Mutating a nanobody against competence protein TfoX

Target, TfoX from Hyphomicrobiales (possibly a single domain): MTDTIEDLPNLGPYIAKRLAEIGVRSADGLRAMGAVEAYARLKFQFGRGVTLNALWAMDAALSGIDWRHLTDERKHKLKMLLAARSSSS

Starting nanobody: EVQLAESGGGLVEPGGSLRLSCAASGRTSSIRFLGWGRQAPGKQRELVATITRNGGTYYVDSVKGRFTISRDNAKNTVYLQMNSLKPEDTAVYYCNADYISSSLRRVDSWGQGTQVTVSS

Folding the sequences together gives this model.
Amino acid sequence: MTDTIEDLPNLGPYIAKRLAEIGVRSADGLRAMGAVEAYARLKFQFGRGVTLNALWAMDAALSGIDWRHLTDERKHKLKMLLAARSSSS
Amino acid sequence: EVQLAESGGGLVEPGGSLRLSCAASGRTSSIRFLGWGRQAPGKQRELVATITRNGGTYYVDSVKGRFTISRDNAKNTVYLQMNSLKPEDTAVYYCNADYISSSLRRVDSWGQGTQVTVSS
């Protein structure tokens, strides 16, 4: 069985349900999409219910670390990567 | 995994230009973002420019209009064209990649660095 979203650290049933609604149903699916793209799609679909905490949680999960150990440097970089993604349209 | 090799640093007068190159090798198809950071003496490293797989770019305000990031996907190479250089741009410049490793982990990888010195 392919690992589920809930098998990743930091990611519980709430975010797993929302990821499933944008077509991301497995850990492999989230790895393929990446945290920045997944966050952008979640934010687009669900609006104010999706905060930067979701971005922190997903990036940390994919890195194999606790989200509370994500550095300020990494968080700043994630915001810059999100801005770069938006400018490519 | 992904290996990064920077080149193009050097000594230049204020107002001058340099072009940095970074060749990426290894698992290059898994790279989502390439970028350049810099670390001046006594300061923390800062990411100054990034480019997505689709060509979207971001620059910090201090370099906008002077620096241009670009990539050649066929060569797996990212460039930083630095124009109108100022003494404040003096730093070691590092290539940066954000990618998925063979162990399926998101990795934030940095090169060895190339020195840029802007001085009269």
């Amino acid at each position: 069985m392919t690992d589920t979203i809930e098998d990743l650290p930091n990611l519980g049933p709430y975010i797993a349900k929302r990821l499933a609604e944008i077509g991301v149903r497995s850990a492999d699916g989230l790895r393929a999409m990446g945290a920045v793209e997944a966050y952008a799609r979640l934010k687009f679909q669900f609006g104010r219910g999706v905060t930067l905490n979701a971005l922190w949680a997903m990036d940390a999960a994919l890195s194999g670390i606790d989200w509370r150990h994500l550095t300020d440097e990494r968080k700043h970089k994630l915001k810059m990567l999100l801005a770069a993604r938006s400018s490519s349209s | 995994e992904v290996q990064l090799a920077e080149s193009g640093g050097g000594l230049v007068e204020p107002g001058g230009s340099l072009r940095l190159s970074c060749a990426a090798s290894g698992r290059t198809s898994s790279i989502r973002f390439l970028g350049w950071g810099r670390q001046a003496p006594g300061k923390q490293r800062e990411l100054v420019a990034t480019i997505t797989r689709n060509g979207g770019t971001y620059y910090v305000d201090s370099v906008k209009g002077r620096f241009t990031i670009s990539r050649d996907n066929a060569k797996n190479t990212v460039y930083l064209q630095m124009n109108s250089l100022k003494p404040e741009d003096t730093a070691v410049y590092y290539c940066n990649a954000d990618y998925i490793s063979s162990s399926l982990r998101r990795v934030d990888s940095w090169g060895q660095g190339t020195q840029v010195t802007v001085s009269s």

The site is mostly helical. Target R31, D59, R74 and K77 offer charges, while L62, M80, L81 and A84 offer nonpolar surface. Residues are numbered sequentially along each chain, not by an antibody scheme. All structures and changes in binding here come from computation, not experiment. Each design is compared with the parent sequence, the best so far, which stays in place unless a design improves on it.

Problem. Binder R105, in CDR3, grazes target L62 and S63. What does R105Q do?

Solution. It is predicted to destabilize the complex. No reliable binding arrangement emerges, and arginine's faint contacts do not explain why.

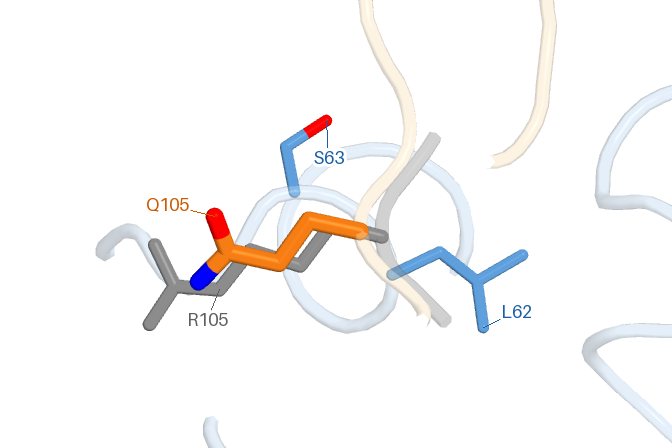
R105Q beside target L62 and S63, with the old side chain gray, the new one orange and target residues blue. These views use one predicted model apiece and draw its polar contacts as dashes; the text goes by what most predictions agree on, which may be fewer bonds.

Problem. Binder Y58, in CDR2, rests against target M80, A83 and A84, and D98, in CDR3, forms a salt bridge with target R74. How do Y58N and D98R fare together?

Solution. Predicted affinity decreases, and the nanobody's placement is uncertain. Lost aromatic packing or repulsion from target R74 could be responsible.

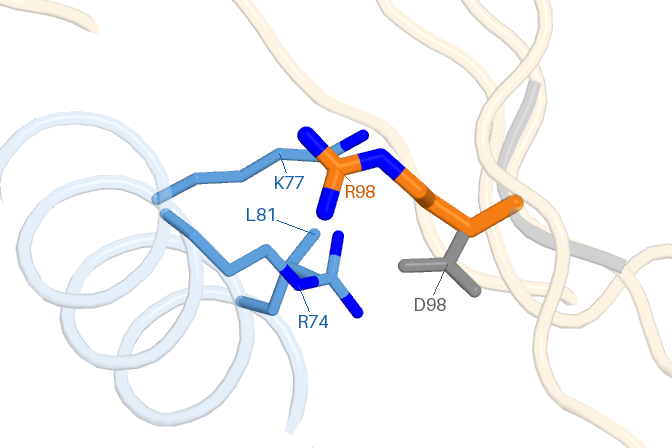
D98R overlaid on the parent pose, with target R74, K77 and L81.

Problem. Binder T50, in CDR2, lies against target L81. What follows from T50S?

Solution. The mutation is computed to be unfavorable, with no dependable pose. Threonine's methyl group may help it fit beside the leucine.

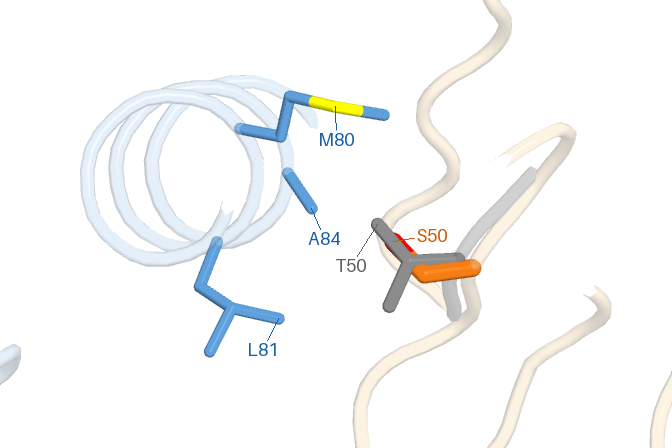
T50S overlaid on the parent pose, with target M80, L81 and A84.

Problem. R105E reverses the charge of the binder residue that brushes target L62 and S63. What happens?

Solution. The modelled interface deteriorates, and its geometry is unclear. Since neutral glutamine also loses, negative charge alone is unlikely to be the cause.

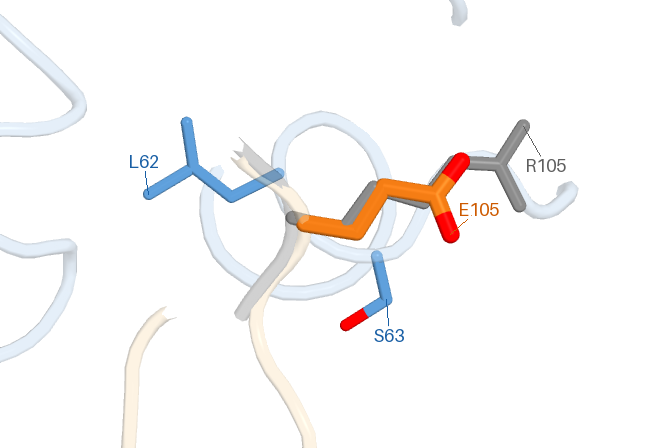
R105E beside target L62 and S63.

Problem. Binder I100, in CDR3, only just reaches target R31. What does I100Y change?

Solution. Predicted affinity increases, and I100Y enters the parent sequence. Tyrosine lies against target R31 and hydrogen-bonds to its backbone. That anchor apparently outweighs the packing lost between binder F33, L47 and T52 and target V36, K77 and A84, respectively.

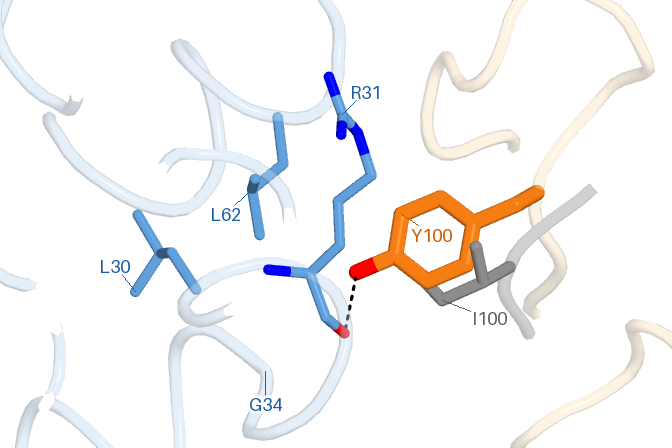
I100Y with target L30, R31, G34 and L62.

Problem. Binder R106, in CDR3, packs among target D59, L62, S63 and the like-charged R74. It makes a salt bridge to D59 and hydrogen bonds to S63 and the L62 backbone. How does R106S fare?

Solution. Predicted affinity is about the same, and the parent keeps arginine. Serine retains only the packing and backbone-to-backbone bond with target L62. Relief from repulsion by R74 may offset the losses.

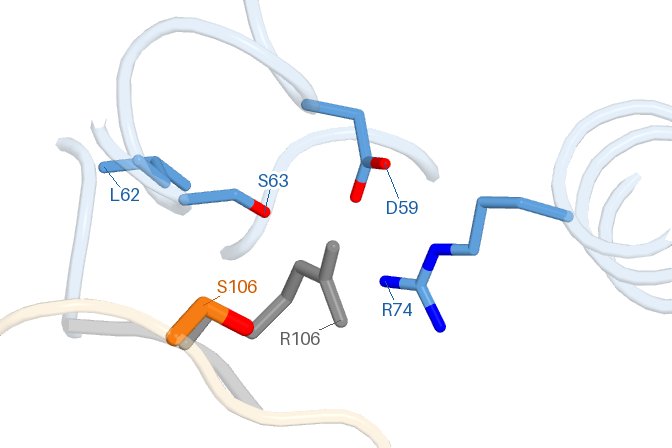
R106S with target D59, L62, S63 and R74.

Problem. Binder T50 now only skims target L81. What does T50K do?

Solution. It is predicted to destabilize the complex greatly, leaving no trustworthy pose. A long, charged side chain probably suits this nonpolar patch poorly.

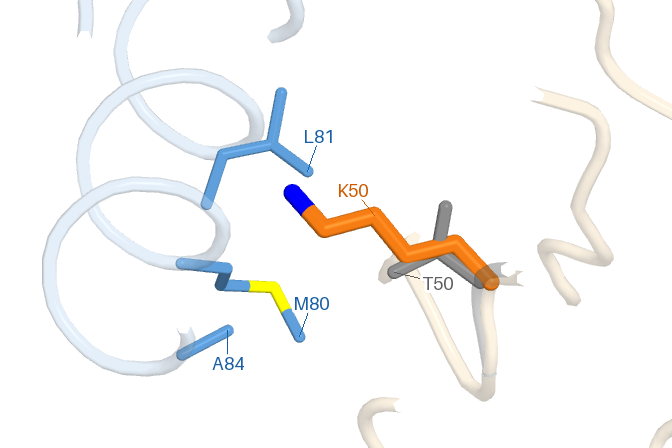
T50K overlaid on the parent pose, with target M80, L81 and A84.

Problem. Binder Y58 contacts target M80 and A84, while D108, in CDR3, forms salt bridges with target R74 and K77. What comes of Y58N with D108N?

Solution. The pair is computed to be highly unfavorable, and the binding geometry is unresolved. Losing the ring, the charge or both could explain it.

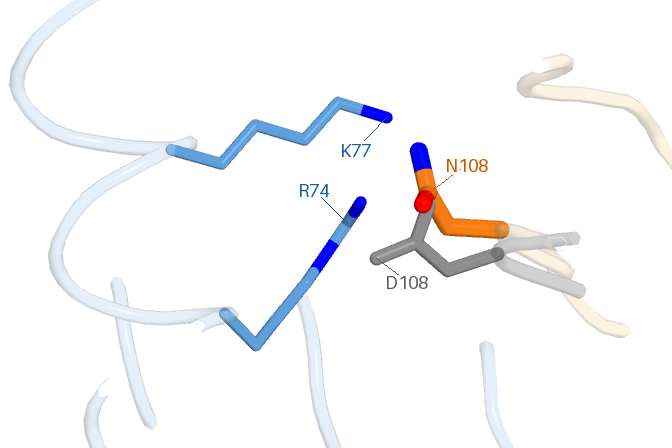
D108N overlaid on the parent pose, with target R74 and K77.

Problem. Binder Y100 holds target R31, and binder R106 engages target D59, L62, S63 and R74. How do Y100P and R106Q fare together?

Solution. Predicted affinity decreases sharply, with no reliable placement. Proline cannot make tyrosine's hydrogen bond and may distort the loop, but this design does not separate the two mutations.

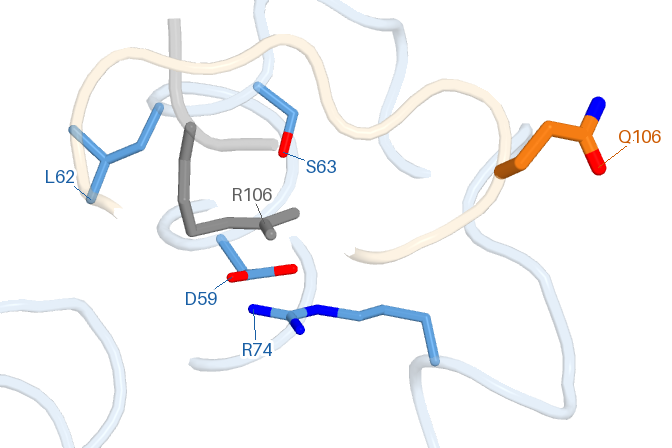
R106Q overlaid on the parent pose, with target D59, L62, S63 and R74.

Problem. Binder T50 brushes target L81, and binder D98 now pairs with both target R74 and K77. What about T50V with D98P?

Solution. The modelled interface deteriorates badly, and no pose is convincing. Valine is close to threonine in shape, so proline's lost charge and rigid backbone seem the likelier cause, though neither mutation is isolated.

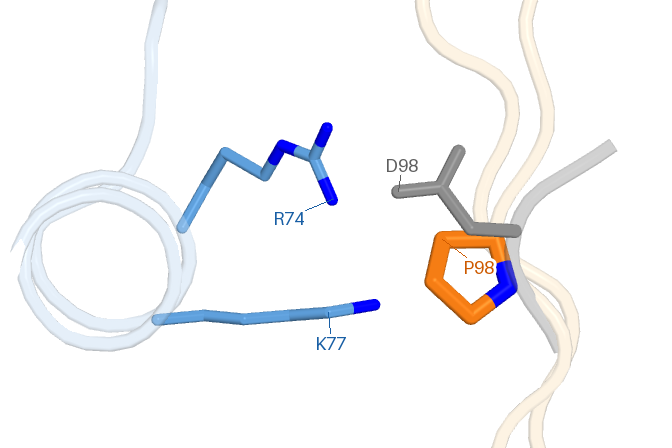
D98P overlaid on the parent pose, with target R74 and K77.

Problem. Binder Y100 and L104, both in CDR3, lie against target R31 and hydrogen-bond to it, L104 through its own backbone. What do Y100F and L104Y do together?

Solution. They are predicted to destabilize the complex severely, leaving the new contacts uncertain. Phenylalanine lacks the hydrogen-bonding hydroxyl, and a ring at 104 may crowd the site; either could matter.

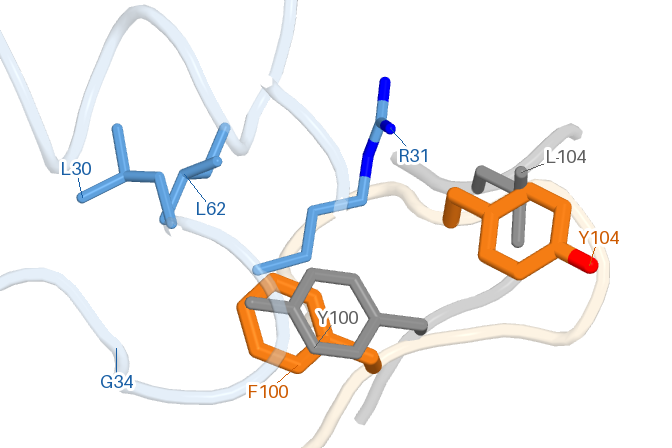
Y100F and L104Y with target L30, R31, G34 and L62.

Problem. Binder D98 bridges target R74 and K77, and binder R105 now leans on target S63. What results from D98E with R105L?

Solution. Predicted affinity increases greatly, and both mutations join the parent sequence. Glutamate keeps both salt bridges despite approaching the like-charged target D59, while leucine lightly touches target L62, S63 and G64. Binder L47 regains its packing with target K77, and binder R106 loses its packing with target D59. A longer acid may reach the basic pair more comfortably, or leucine may suit the loop, but the contacts do not settle which matters.

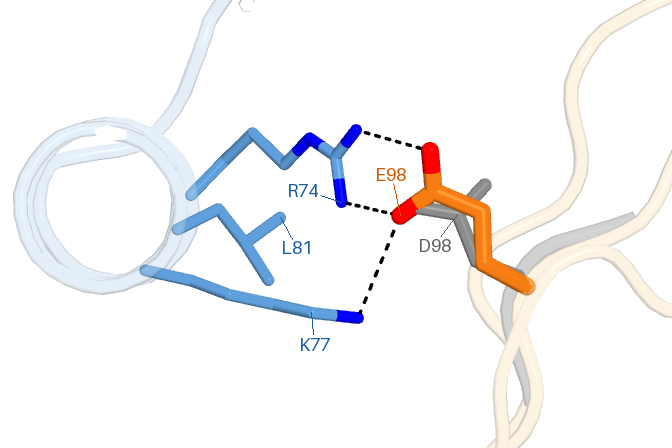
D98E with target R74, K77 and L81.

Problem. Binder N96, in CDR3, hydrogen-bonds to target K77. What is the effect of N96D?

Solution. It is computed to be strongly unfavorable. Aspartate gains a salt bridge to target K77, but packing disappears between binder L47 and that lysine, and between binder D108 and target R74. With binder E98 and D108 already there, a third acid may concentrate too much charge.

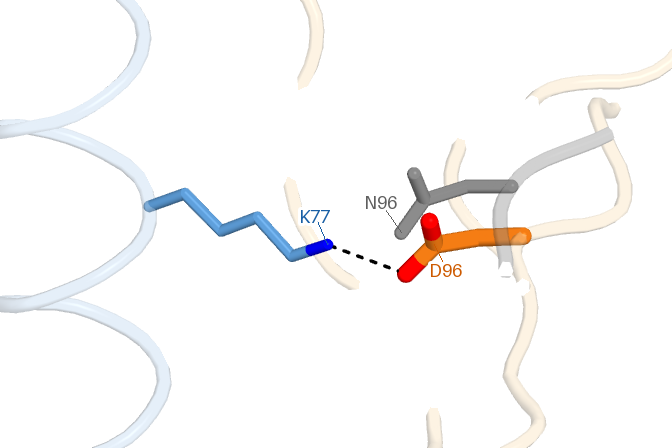
N96D with target K77.

Problem. Binder G56, in CDR2, makes no lasting contact with the target. What does G56S do?

Solution. The modelled interface is essentially unchanged, and glycine stays. Serine finds no steady partner either.

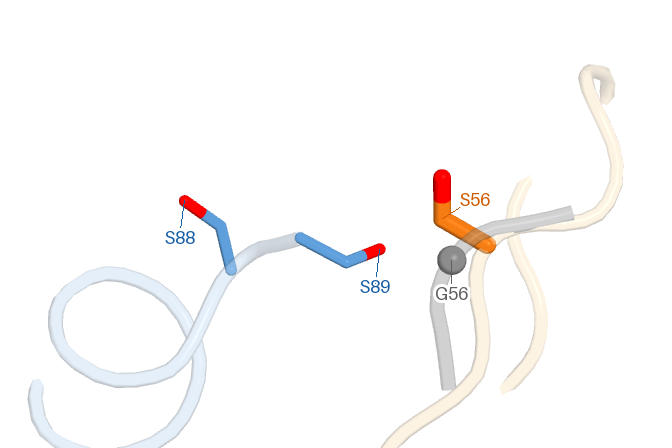
G56S with target S88 and S89.

Problem. How does G56A fare at the same unengaged binder position?

Solution. It is computed to be roughly neutral and is not kept. Alanine also makes no consistent contact, suggesting that this position simply tolerates small residues.

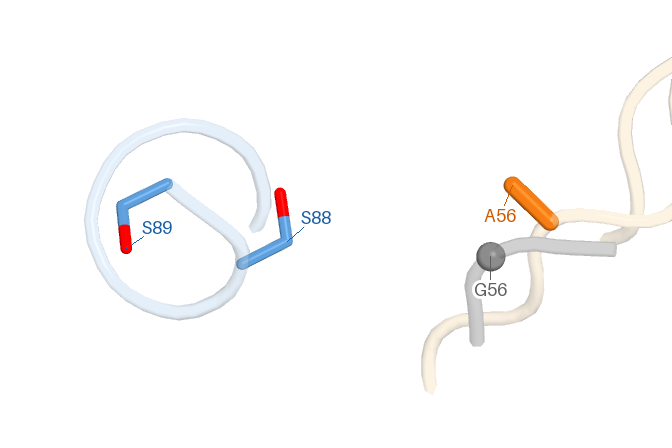
G56A with target S88 and S89.

Problem. Binder F33, in CDR1, sits against target K77 and L81. What follows from F33I?

Solution. Predicted affinity holds about level, and the parent retains phenylalanine. Isoleucine has no steady target contact, so the ring's packing appears dispensable.

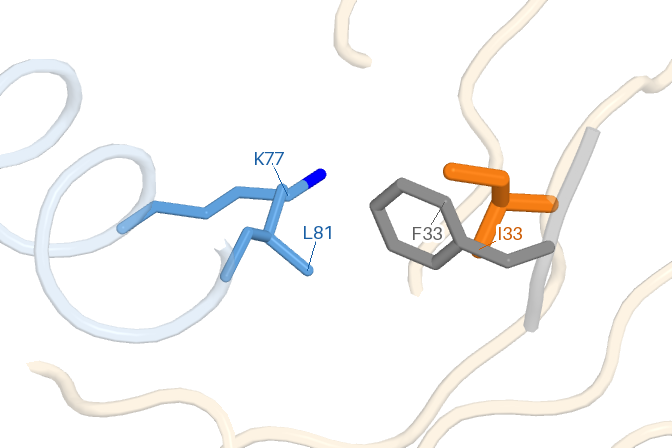
F33I with target K77 and L81.

Problem. Binder R106 still bonds to target D59, L62 and S63 while lying against target R74. What does R106Q do alone?

Solution. It is predicted to stabilize the complex and becomes part of the parent sequence. Glutamine replaces the salt bridge with hydrogen bonds to the side chain and backbone of target D59, and keeps the bonds to L62 and S63. It probably gains by preserving this network without a positive charge beside target R74. This points to Y100P as the trouble in the earlier pair, although the parent has since changed.

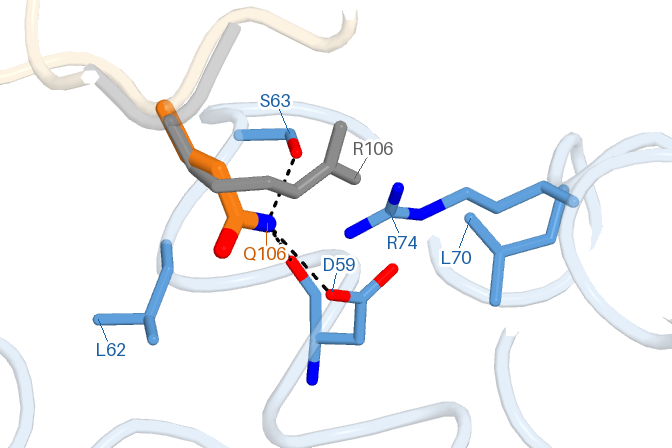
R106Q with target D59, L62, S63, L70 and R74.

Problem. Binder N96 still hydrogen-bonds to target K77. What happens with N96L?

Solution. The modelled interface deteriorates markedly. Leucine scarcely meets the lysine, and binder framework residues Q44, R45 and L47 lose contacts with target D72, E73 and K77, respectively. Asparagine may hold K77 in a position that supports the neighboring framework contacts.

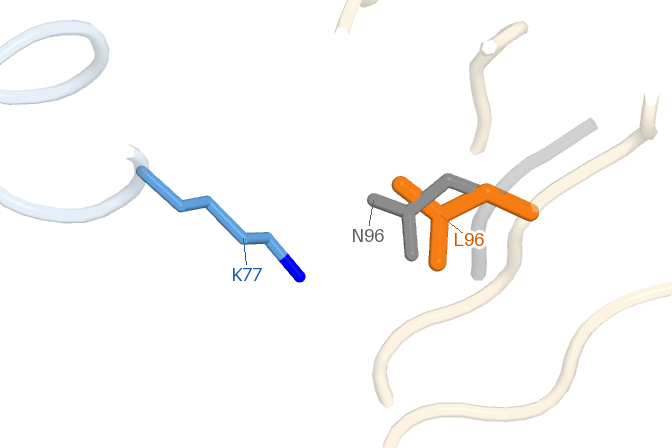
N96L with target K77.

The best design overall carries D98E, I100Y, R105L and R106Q. Its interface is modelled with confidence, and its predicted affinity is far above that of the start.

Final nanobody: EVQLAESGGGLVEPGGSLRLSCAASGRTSSIRFLGWGRQAPGKQRELVATITRNGGTYYVDSVKGRFTISRDNAKNTVYLQMNSLKPEDTAVYYCNAEYYSSSLLQVDSWGQGTQVTVSS

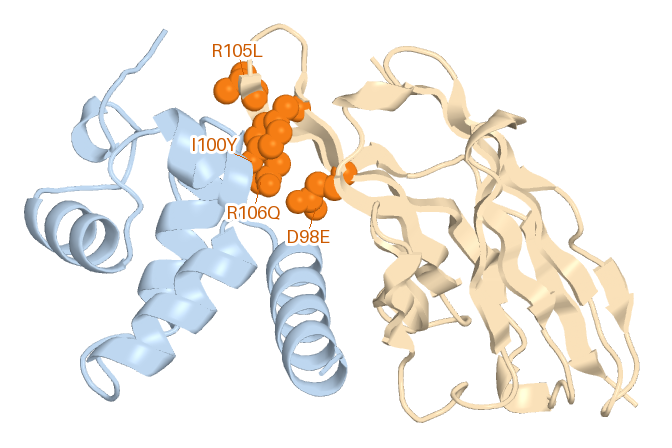
The whole final complex, with the target pale blue, the binder pale orange and side chains that differ from the start as orange spheres.

Against this target, the predictions favor acids at binder positions 98 and 108 to meet target R74 and K77, with a neutral asparagine at 96. Glutamate at 98 and leucine at 105 are supported only as a pair. They also favor tyrosine at binder 100 to hold target R31 alongside binder L104, and an uncharged glutamine at 106 to hydrogen-bond with target D59, L62 and S63. Binder L47, Y58 and V60 cover the nonpolar patch of target M80, L81 and A84, while binder Q44 and R45 add polar contacts to target D72 and E73. Binder positions 33 and 56 tolerate the substitutions tried.

The predictions disfavor aspartate or leucine at binder 96, serine or lysine at 50, and glutamine or glutamate at 105. On the weaker evidence of paired mutations, they also argue against removing either acid, putting proline at 98 or 100, giving up the tyrosine at 58 or 100, and enlarging L104 to tyrosine.